# A nanobody against dihydroneopterin triphosphate pyrophosphatase

The target is dihydroneopterin triphosphate pyrophosphatase from Bacillaceae: MLKYTICFIKLNDEILMLNRQNPPNMGHWNGVGGKIDSGETPKECVIREVKEETGIELYENQAIYKGVTTWLSDGIRHGGMYVFLAELDKNPGLNTPVKMDEGIFDWKFVDWLLDEQNLGSGQLIPRYLPDILMDQQCYEHHFQINDKQVVSYERSVLEHANV

The starting nanobody, numbered sequentially rather than by an antibody scheme, is: QVQLVESGGGLVQAGDSLRLACAASGITFSKYMMGWFRQAPGKEREYIARIWKNGKYPYYADSVKGRYTISRDNAKNTAYLQMNSLKPEDTANYYCAATTSFSAKDTEEVYAYWGQGTQVTVSS

The two are predicted to dock like this:
Amino acid sequence: MLKYTICFIKLNDEILMLNRQNPPNMGHWNGVGGKIDSGETPKECVIREVKEETGIELYENQAIYKGVTTWLSDGIRHGGMYVFLAELDKNPGLNTPVKMDEGIFDWKFVDWLLDEQNLGSGQLIPRYLPDILMDQQCYEHHFQINDKQVVSYERSVLEHANV
Amino acid sequence: QVQLVESGGGLVQAGDSLRLACAASGITFSKYMMGWFRQAPGKEREYIARIWKNGKYPYYADSVKGRYTISRDNAKNTAYLQMNSLKPEDTANYYCAATTSFSAKDTEEVYAYWGQGTQVTVSS
């Protein structure tokens, strides 16, 4: 069972990104998310974490499960997270950039996030974010990482993708 | 006026290849995601491929994956669909479409501009 969630909150052509002020993800733009609490479903975790970190209240039908990202680091360290997309119709009153407890939030254009020369989102997000945003299917996005570098990426379909 | 004009359709035999082109005018082409749809007689329109604004991140429907390749040339304001190993069931009107918006939920509805279509007929 995966221990984490990530949610990409979309408003028009922009995604709400968080540049965390604390390790381990300090200095890169990432989605909103966190660790799943005991007895909590991945969707419940997303709704809680989004409210805690941004103040945005998502209804259950707004958080759409999009599959998982998984990784194997240096051949021994496994990890992964459940991935969600929330498409908003209007700005929920969050004007950015803004500093909050978790770090700096900013609405980022998808064009910027997917630019080949952009290194601000790390190595993982640009490989799987297009599928999250533009594909109805749920996938497993699997990465092998050696010495902090992605050395392979494989995508597979998840057939009974309920969370 | 925005116009998308498809070309390259025609009558071919099973196993043949065709390359469709979609020439765009009246837009800043590099700011648009391009998609291809098809509609066979008596069927709903099918989303078969799309390509991001920078020519990366292609998507293909399972029905065409491995046989079709989408591409674009932003200097020529043209998107392409290379169709290989054609089958009679690929017979359809093929439409290109363009949008600056995208959504995982309602793919056809996010496309703002549409071509008039080009007919592809594959005989056995």
């Amino acid at each position: 069972m995966l221990k984490y969630t990530i949610c990409f909150i979309k408003l028009n052509d922009e995604i709400l990104m968080l540049n965390r002020q604390n390790p381990p993800n300090m200095g890169h733009w990432n989605g909103v998310g966190g660790k799943i609490d005991s007895g909590e479903t991945p969707k419940e975790c997303v709704i809680r974490e989004v409210k805690e970190e941004t103040g945005i209240e998502l209804y259950e039908n707004q958080a759409i499960y999009k599959g998982v990202t998984t990784w194997l680091s240096d051949g021994i360290r496994h990890g992964g997270m459940y991935v969600f997309l929330a498409e908003l119709d209007k700005n929920p009153g969050l004007n950015t950039p803004v500093k909050m407890d978790e770090g700096i939030f900013d609405w980022k254009f998808v064009d910027w996030l997917l630019d080949e020369q952009n290194l601000g989102s790390g190595q993982l997000i640009p490989r799987y974010l297009p599928d999250i945003l533009m594909d109805q299917q749920c996938y497993e996005h699997h990465f092998q990482i050696n010495d902090k570098q992605v050395v392979s990426y494989e995508r597979s379909v998840l057939e009974h993708a309920n969370v | 006026q925005v116009q998308l004009v498809e070309s390259g359709g025609g009558l071919v035999q099973a196993g043949d290849s065709l390359r469709l082109a979609c020439a765009a005018s009246g837009i800043t082409f590099s700011k648009y995601m391009m998609g291809w749809f098809r509609q066979a007689p008596g069927k709903e329109r099918e989303y078969i491929a799309r390509i991001w604004k920078n020519g990366k991140y292609p998507y293909y429907a399972d029905s065409v994956k491995g046989r079709y390749t989408i591409s674009r040339d932003n200097a020529k304001n043209t998107a392409y669909l290379q169709m290989n190993s054609l089958k009679p069931e690929d017979t359809a009107n093929y439409y290109c479409a363009a949008t600056t918006s995208f959504s995982a939920k309602d793919t056809e509805e996010v496309y703002a501009y549409w071509g008039q279509g080009t007919q592809v007929t594959v005989s056995s």

Every structure and binding outcome here comes from computation, and none has been measured.

## The CDR3 loop and its backbone bonds

The first design puts glutamate in place of Phe102 and asparagine in place of Lys105, both in the binder's CDR3. The pair is predicted to be harmful. In the starting design, our reference for now, Phe102 rests against the target's Lys10, Asp13, Val110, Leu133 and Met134, with a backbone hydrogen bond to Lys10. The backbone of Lys105 bonds to the target's Gln136. The edited binder cannot be placed reliably, so there are no new contacts to inspect. A carboxylate plausibly suits those hydrophobic neighbours and Asp13 poorly, but either edit could be responsible.

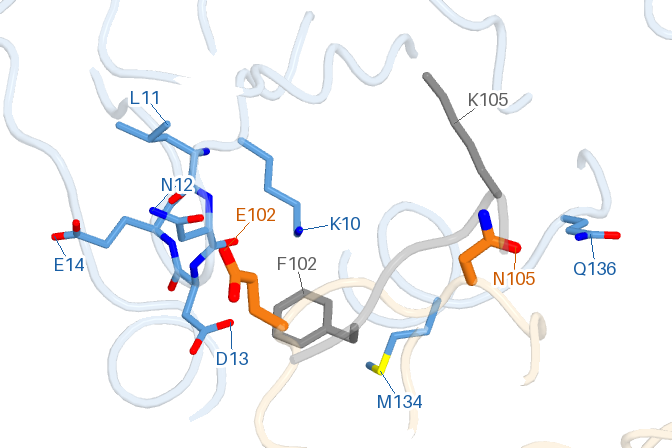
Glu102 and Asn105 are laid onto the reference pose near the target's Lys10, Asp13, Met134 and Gln136, with old side chains gray, new ones orange and target residues blue. Each close-up shows one of several predicted models, with close polar atoms joined by dashes; some don't hold up in repeat predictions, and the text doesn't count them.

## Where CDR2 and CDR3 meet the target

Alanine in place of Pro58, in the binder's CDR2, is predicted to be helpful. Neither residue keeps up a contact with the target, and the changes appear around it. The binder's Arg50 gains a hydrogen bond to the backbone of target Met134, its Tyr57 reaches that same methionine, and its Tyr59 bonds to the backbone of target Pro130. Framework Lys65 also no longer sits near the like-charged Arg155 of the target. Proline restricts backbone geometry, so removing it may let the neighbours settle more comfortably. This design becomes the reference.

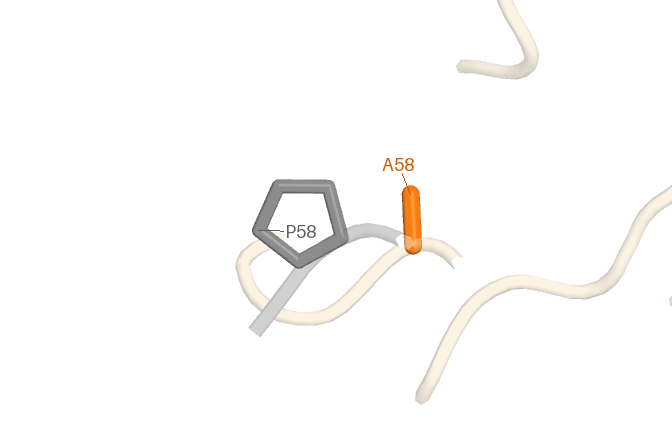
Alanine replaces the binder's Pro58, with no target residue close enough to be drawn.

Next come tryptophan in place of Tyr57 and valine in place of Ala104, which together are predicted to be helpful. Trp57 lies against the same target residues as the tyrosine did, Leu114, Pro130 and Met134, but offers a broader ring. Val104 keeps alanine's backbone hydrogen bond to target Glu87, adds a bond to Gln136, and nestles against Leu85 and Glu87. Both edits supply more nonpolar surface, and this comparison cannot divide the credit. Both are carried forward.

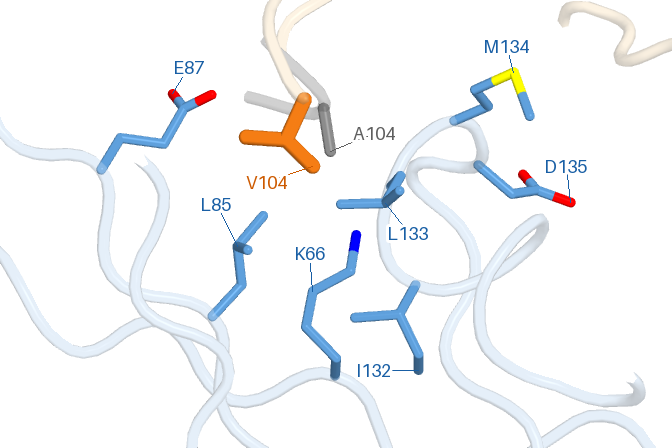
Valine replaces the binder's Ala104 near the target's Leu85, Glu87 and Leu133.

## CDR3 beside the target's Lys10

With arginine in place of Thr100 and tyrosine in place of Phe102, the design changes in a way predicted to be very harmful. In the reference, Thr100 only grazes target Asp13, while Phe102 sits against the target's Lys10, Val110 and Leu133. Arginine might seem a natural partner for the aspartate, but no dependable binding arrangement emerges, so the contacts cannot tell us what happens. Both edits are dropped.

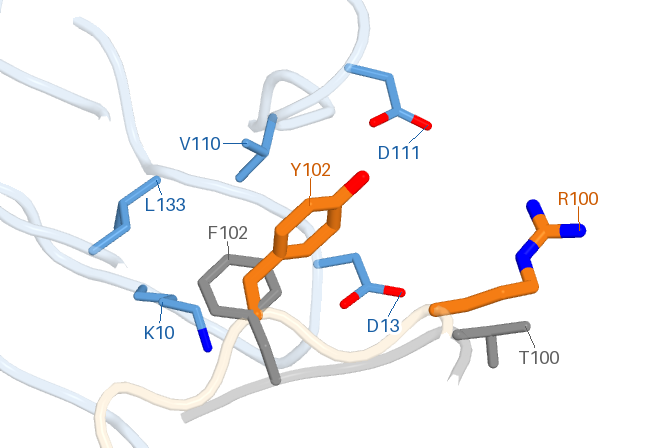
Arg100 and Tyr102 are shown on the binder, with the target's Lys10, Asp13, Val110 and Asp111.

Tyrosine in place of Phe102, this time alone, is predicted to be very harmful too. The backbone bond to target Lys10 survives, and the tyrosine forms a hydrogen bond to target Asp111. Its ring, however, now touches the target's Asp13 and Val110 and has left Lys10 and Leu133. The binder's Val104 also loses its contact with target Leu85 and its bond to Gln136. In these surroundings, accommodating the hydroxyl seems to cost more than the new bond returns. The reference keeps Phe102.

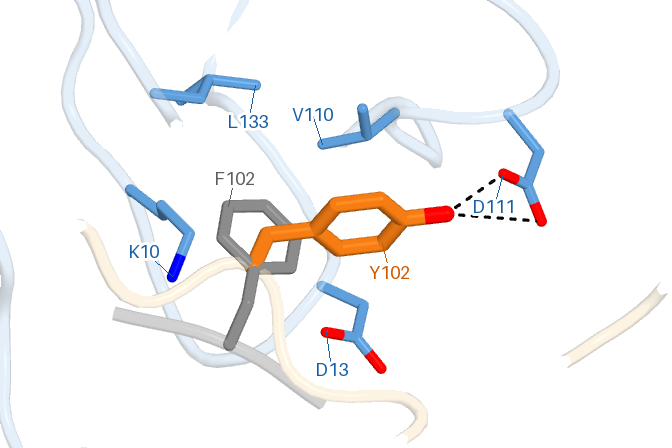
Tyrosine replaces the binder's Phe102 among the target's Lys10, Asp13, Val110, Asp111 and Leu133.

One position along, glutamine in place of Ser103 is predicted to be harmful. The serine donates a hydrogen bond to target Glu87, whereas the glutamine merely brushes the target's Lys10, Glu87 and Leu133. Neighbouring Val104 loses its backbone bond to target Gln136 as well. Both side chains are polar, but the longer one probably puts its bonding group out of position. Serine stays.

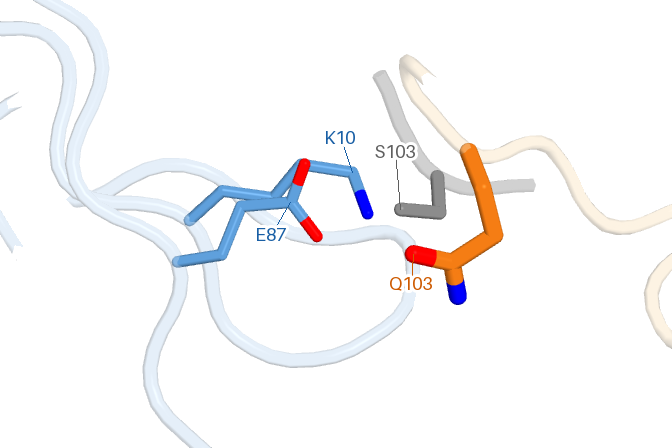
Glutamine replaces the binder's Ser103 near the target's Lys10 and Glu87.

## CDR2 beside the target's Asp131 and Asp135

Lysine in place of Tyr59 is predicted to be harmless, leaving the design about level with the reference. The tyrosine hydrogen-bonds to the target's Pro130 backbone and to both backbone and side chain of Asp131, while lying against Asp131, Met134 and Asp135. Lysine exchanges all this for a salt bridge with Asp135. Other contacts shuffle: the binder's Trp57 gains a bond to target Asp131 but leaves Leu114, and its Phe102 reaches target Met134 but loses the bond to Lys10. This acidic patch apparently accepts either a positive charge or a hydrogen-bonding ring. With nothing gained overall, Tyr59 is kept.

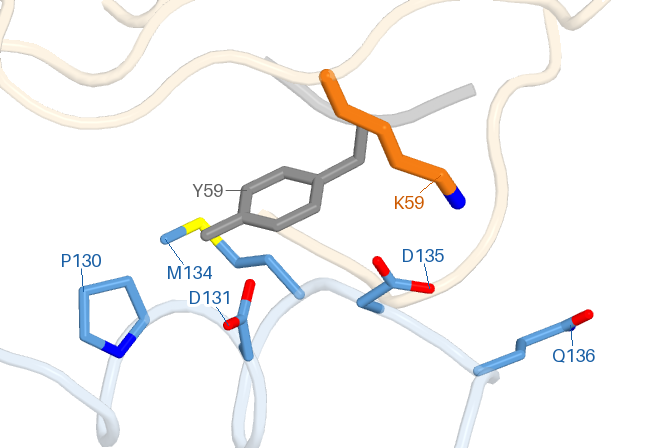
Lysine replaces the binder's Tyr59 beside the target's Pro130, Asp131, Met134 and Asp135.

## The patch around the target's Val110 and Leu114

Another design combines tyrosine in place of Phe102 with aspartate in place of Ala112. This is predicted to be very harmful. The binder's Ala112, in CDR3, has no persistent target contact, and the edited complex is too uncertain to show what replaces Phe102's contacts with the target's Lys10, Val110 and Leu133. Since the tyrosine alone already carries a large penalty, we learn little about the aspartate. The reference is unchanged.

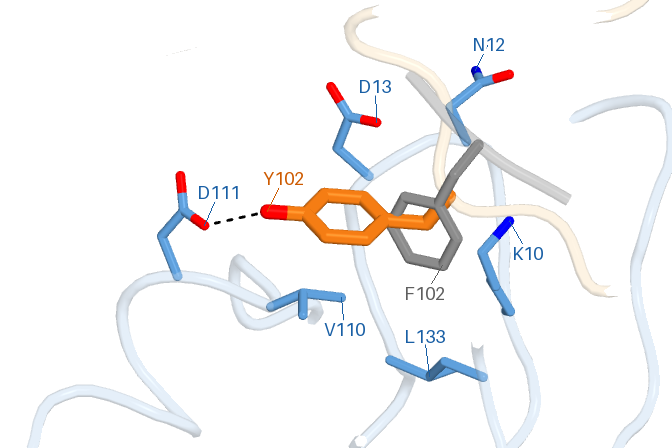
Tyrosine replaces the binder's Phe102 near the target's Lys10, Asp13, Val110 and Leu133.

Now take leucine in place of Trp52 along with tyrosine in place of Phe102. The combination is predicted to be helpful. Trp52 covers the target's Val110, Leu114 and Met134, and the smaller leucine retains only Met134. Tyr102 now extends to Leu114 and Met134, besides touching target Val110 and Asp13. It bonds to target Asp111 and, through its backbone, to Lys10 and Asp13. The gain comes even though the binder's Trp57 leaves target Leu114 and its Val104 loses Leu85 and the bond to Gln136.

Compare this with the design carrying tyrosine alone, from which it differs only at position 52. The likely reading is that leucine vacates space that the tyrosine can use. Leucine is never tried with Phe102, so the evidence supports the two as a pair, and both enter the reference.

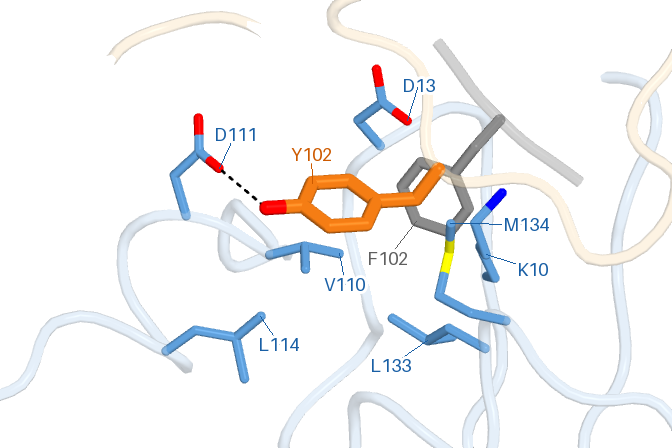
Tyrosine replaces the binder's Phe102 beside the target's Val110, Asp111, Leu114 and Met134.

## The helical surface from Pro126 to Met134 and its rim

Glutamate in place of Trp57 is predicted to be very harmful. The reference sets the tryptophan against target Pro130, and with glutamate the binder finds no convincing position. Aromatic faces stack well on proline rings. Glutamate has no such face and would bring a negative charge near target Asp131, which may explain the result. Trp57 remains.

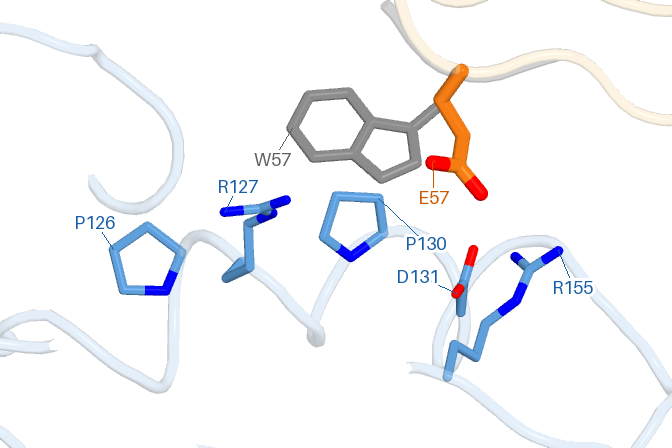
Glu57 is laid onto the reference pose near the target's Pro126, Arg127, Pro130 and Asp131.

Back in CDR3, leucine in place of Ser101 is predicted to be helpful. The serine only skims target Asp13, and the leucine has no lasting target contact at all. Around it, the binder's Tyr102 gives up its contact and backbone bond with Asp13 and gains target Leu133, while Met33 in CDR1 meets target Met134. The benefit therefore looks indirect, perhaps a shift of the loop toward the hydrophobic part of the site. Leu101 is carried forward.

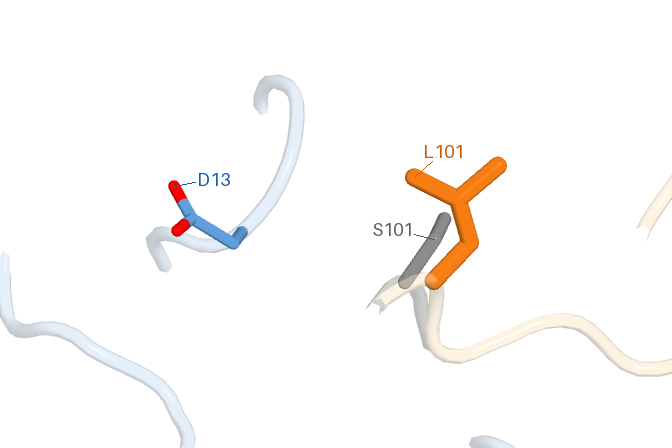
Leucine replaces the binder's Ser101, with the target's Asp13 drawn nearby.

Restoring tryptophan in place of Leu52 is predicted to be very harmful. The larger residue actually touches more of the target, adding Val110 and Leu114 to leucine's Pro130 and Met134. But the binder's Tyr102 loses target Leu114 and Leu133 and returns to Asp13, while its Val104 trades target Gln136 for Leu133. This fits the idea that Trp52 and Tyr102 compete for the same surface: one residue can gain contacts at the expense of the whole interface. The reference retains leucine.

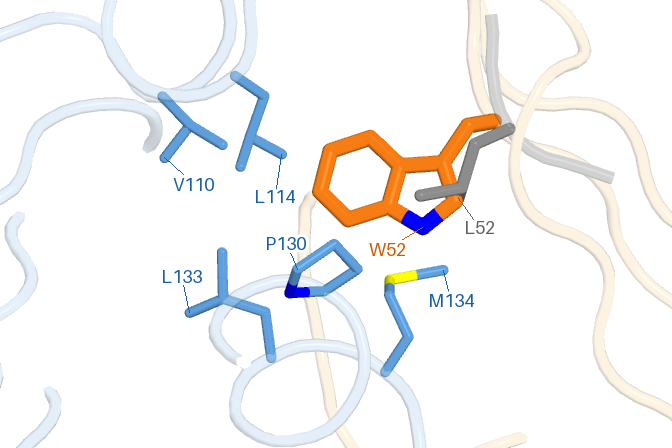
Tryptophan replaces the binder's Leu52 against the target's Val110, Leu114, Pro130 and Met134.

Arginine in place of Ser103, together with arginine in place of Lys105, is predicted to be very harmful. In the current reference, Ser103 has only glancing contact with the target's Leu133 and Met134, and Lys105 has none that persists. The edited binder yields no trustworthy complex. Crowding at position 103 would agree with the earlier glutamine result, although the two arginines cannot be judged separately. Neither is kept.

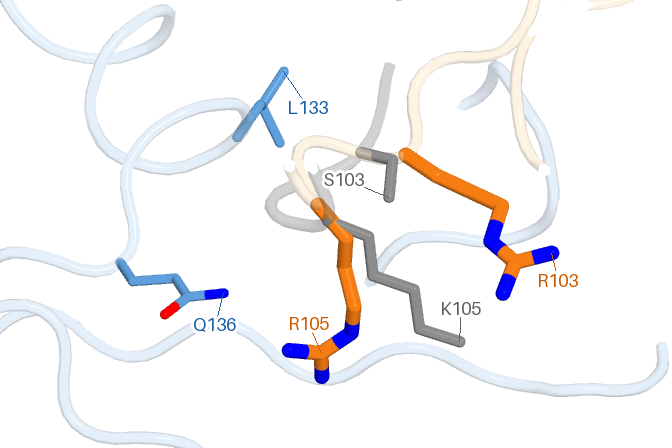
Arg103 and Arg105 are laid onto the reference pose near the target's Leu133 and Gln136.

Returning to tyrosine in place of Trp57 is predicted to be very harmful. Tryptophan spans the target's Arg127 and Pro130, whereas tyrosine reaches only the proline. CDR3 responds too, with Tyr102 losing target Leu133 and Val104 moving from target Gln136 to Leu133. The broader ring seems to matter here, possibly because it helps set how the whole binder sits. Tryptophan stays in the reference.

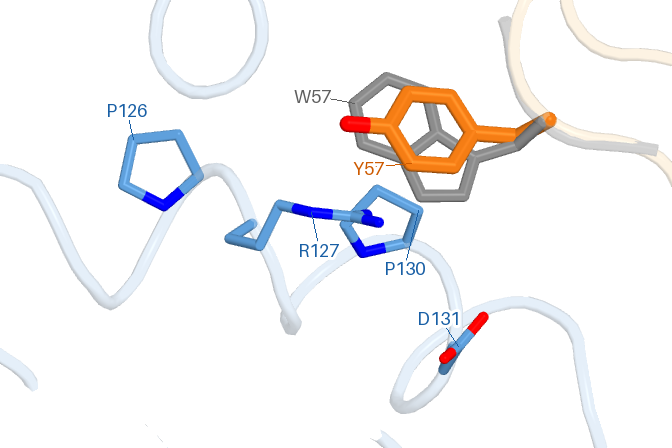
Tyrosine replaces the binder's Trp57 near the target's Pro126, Arg127 and Pro130.

A related design has arginine in place of Lys53 as well as tyrosine in place of Trp57, and it is also predicted to be very harmful. Arg53 preserves lysine's salt bridge with target Asp111. Tyr57 again loses target Arg127, though it bonds to the backbone of Pro126, and the binder's Tyr59 gains contact with target Pro130. Meanwhile, Tyr102 loses the target's Leu114 and Leu133. Tyr57 alone could account for the penalty, so we can say only that arginine does not rescue it. Both edits are discarded.

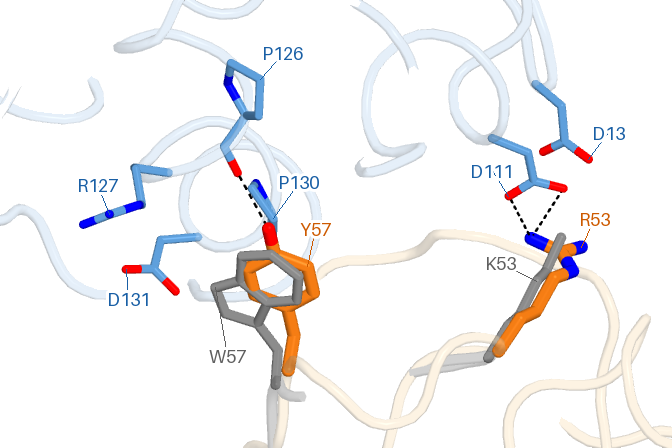
Arg53 and Tyr57 are shown on the binder, with the target's Asp111, Pro126, Arg127 and Pro130.

## The interface as a whole

The best design is the reference reached with Leu101, which also carries Leu52, Trp57, Ala58, Tyr102 and Val104. It is predicted to bind far better than the start, and its interface is modelled with confidence.

Its sequence is: QVQLVESGGGLVQAGDSLRLACAASGITFSKYMMGWFRQAPGKEREYIARILKNGKWAYYADSVKGRYTISRDNAKNTAYLQMNSLKPEDTANYYCAATTLYSVKDTEEVYAYWGQGTQVTVSS

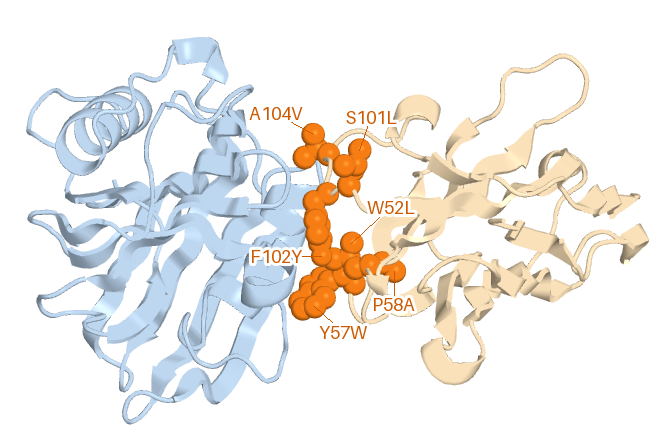
The whole final complex has the target in pale blue, the binder in pale orange and the side chains that differ from the start as orange spheres.

The predictions favor covering the target's hydrophobic helical surface with side chains that fit together. Target Met134 is the hub, met by the binder's Met33, Arg50, Leu52, Tyr59, Tyr102 and Val104. Position 57 prefers a broad tryptophan ring over target Arg127 and Pro130. Tyr102 covers the target's Val110, Leu114 and Leu133 and bonds to Asp111 and Lys10, but is favored only alongside the smaller Leu52. Val104 adds compact nonpolar contact and a backbone bond to target Leu133, while Ala58 and Leu101 appear to help indirectly.

Around that core, the modelled binder meets acidic residues with complementary groups. Its Lys53 and Lys56 form salt bridges with the target's Asp111 and Glu116, and its Tyr59 bonds to target Asp131, although lysine at 59 does about as well in the design where it is tried.

The predictions argue against pairing Trp52 with Tyr102, against tyrosine or glutamate in place of Trp57, and against lengthening Ser103. Designs that introduce charged side chains in CDR3 also fare poorly, though each carries a second edit that leaves the cause uncertain.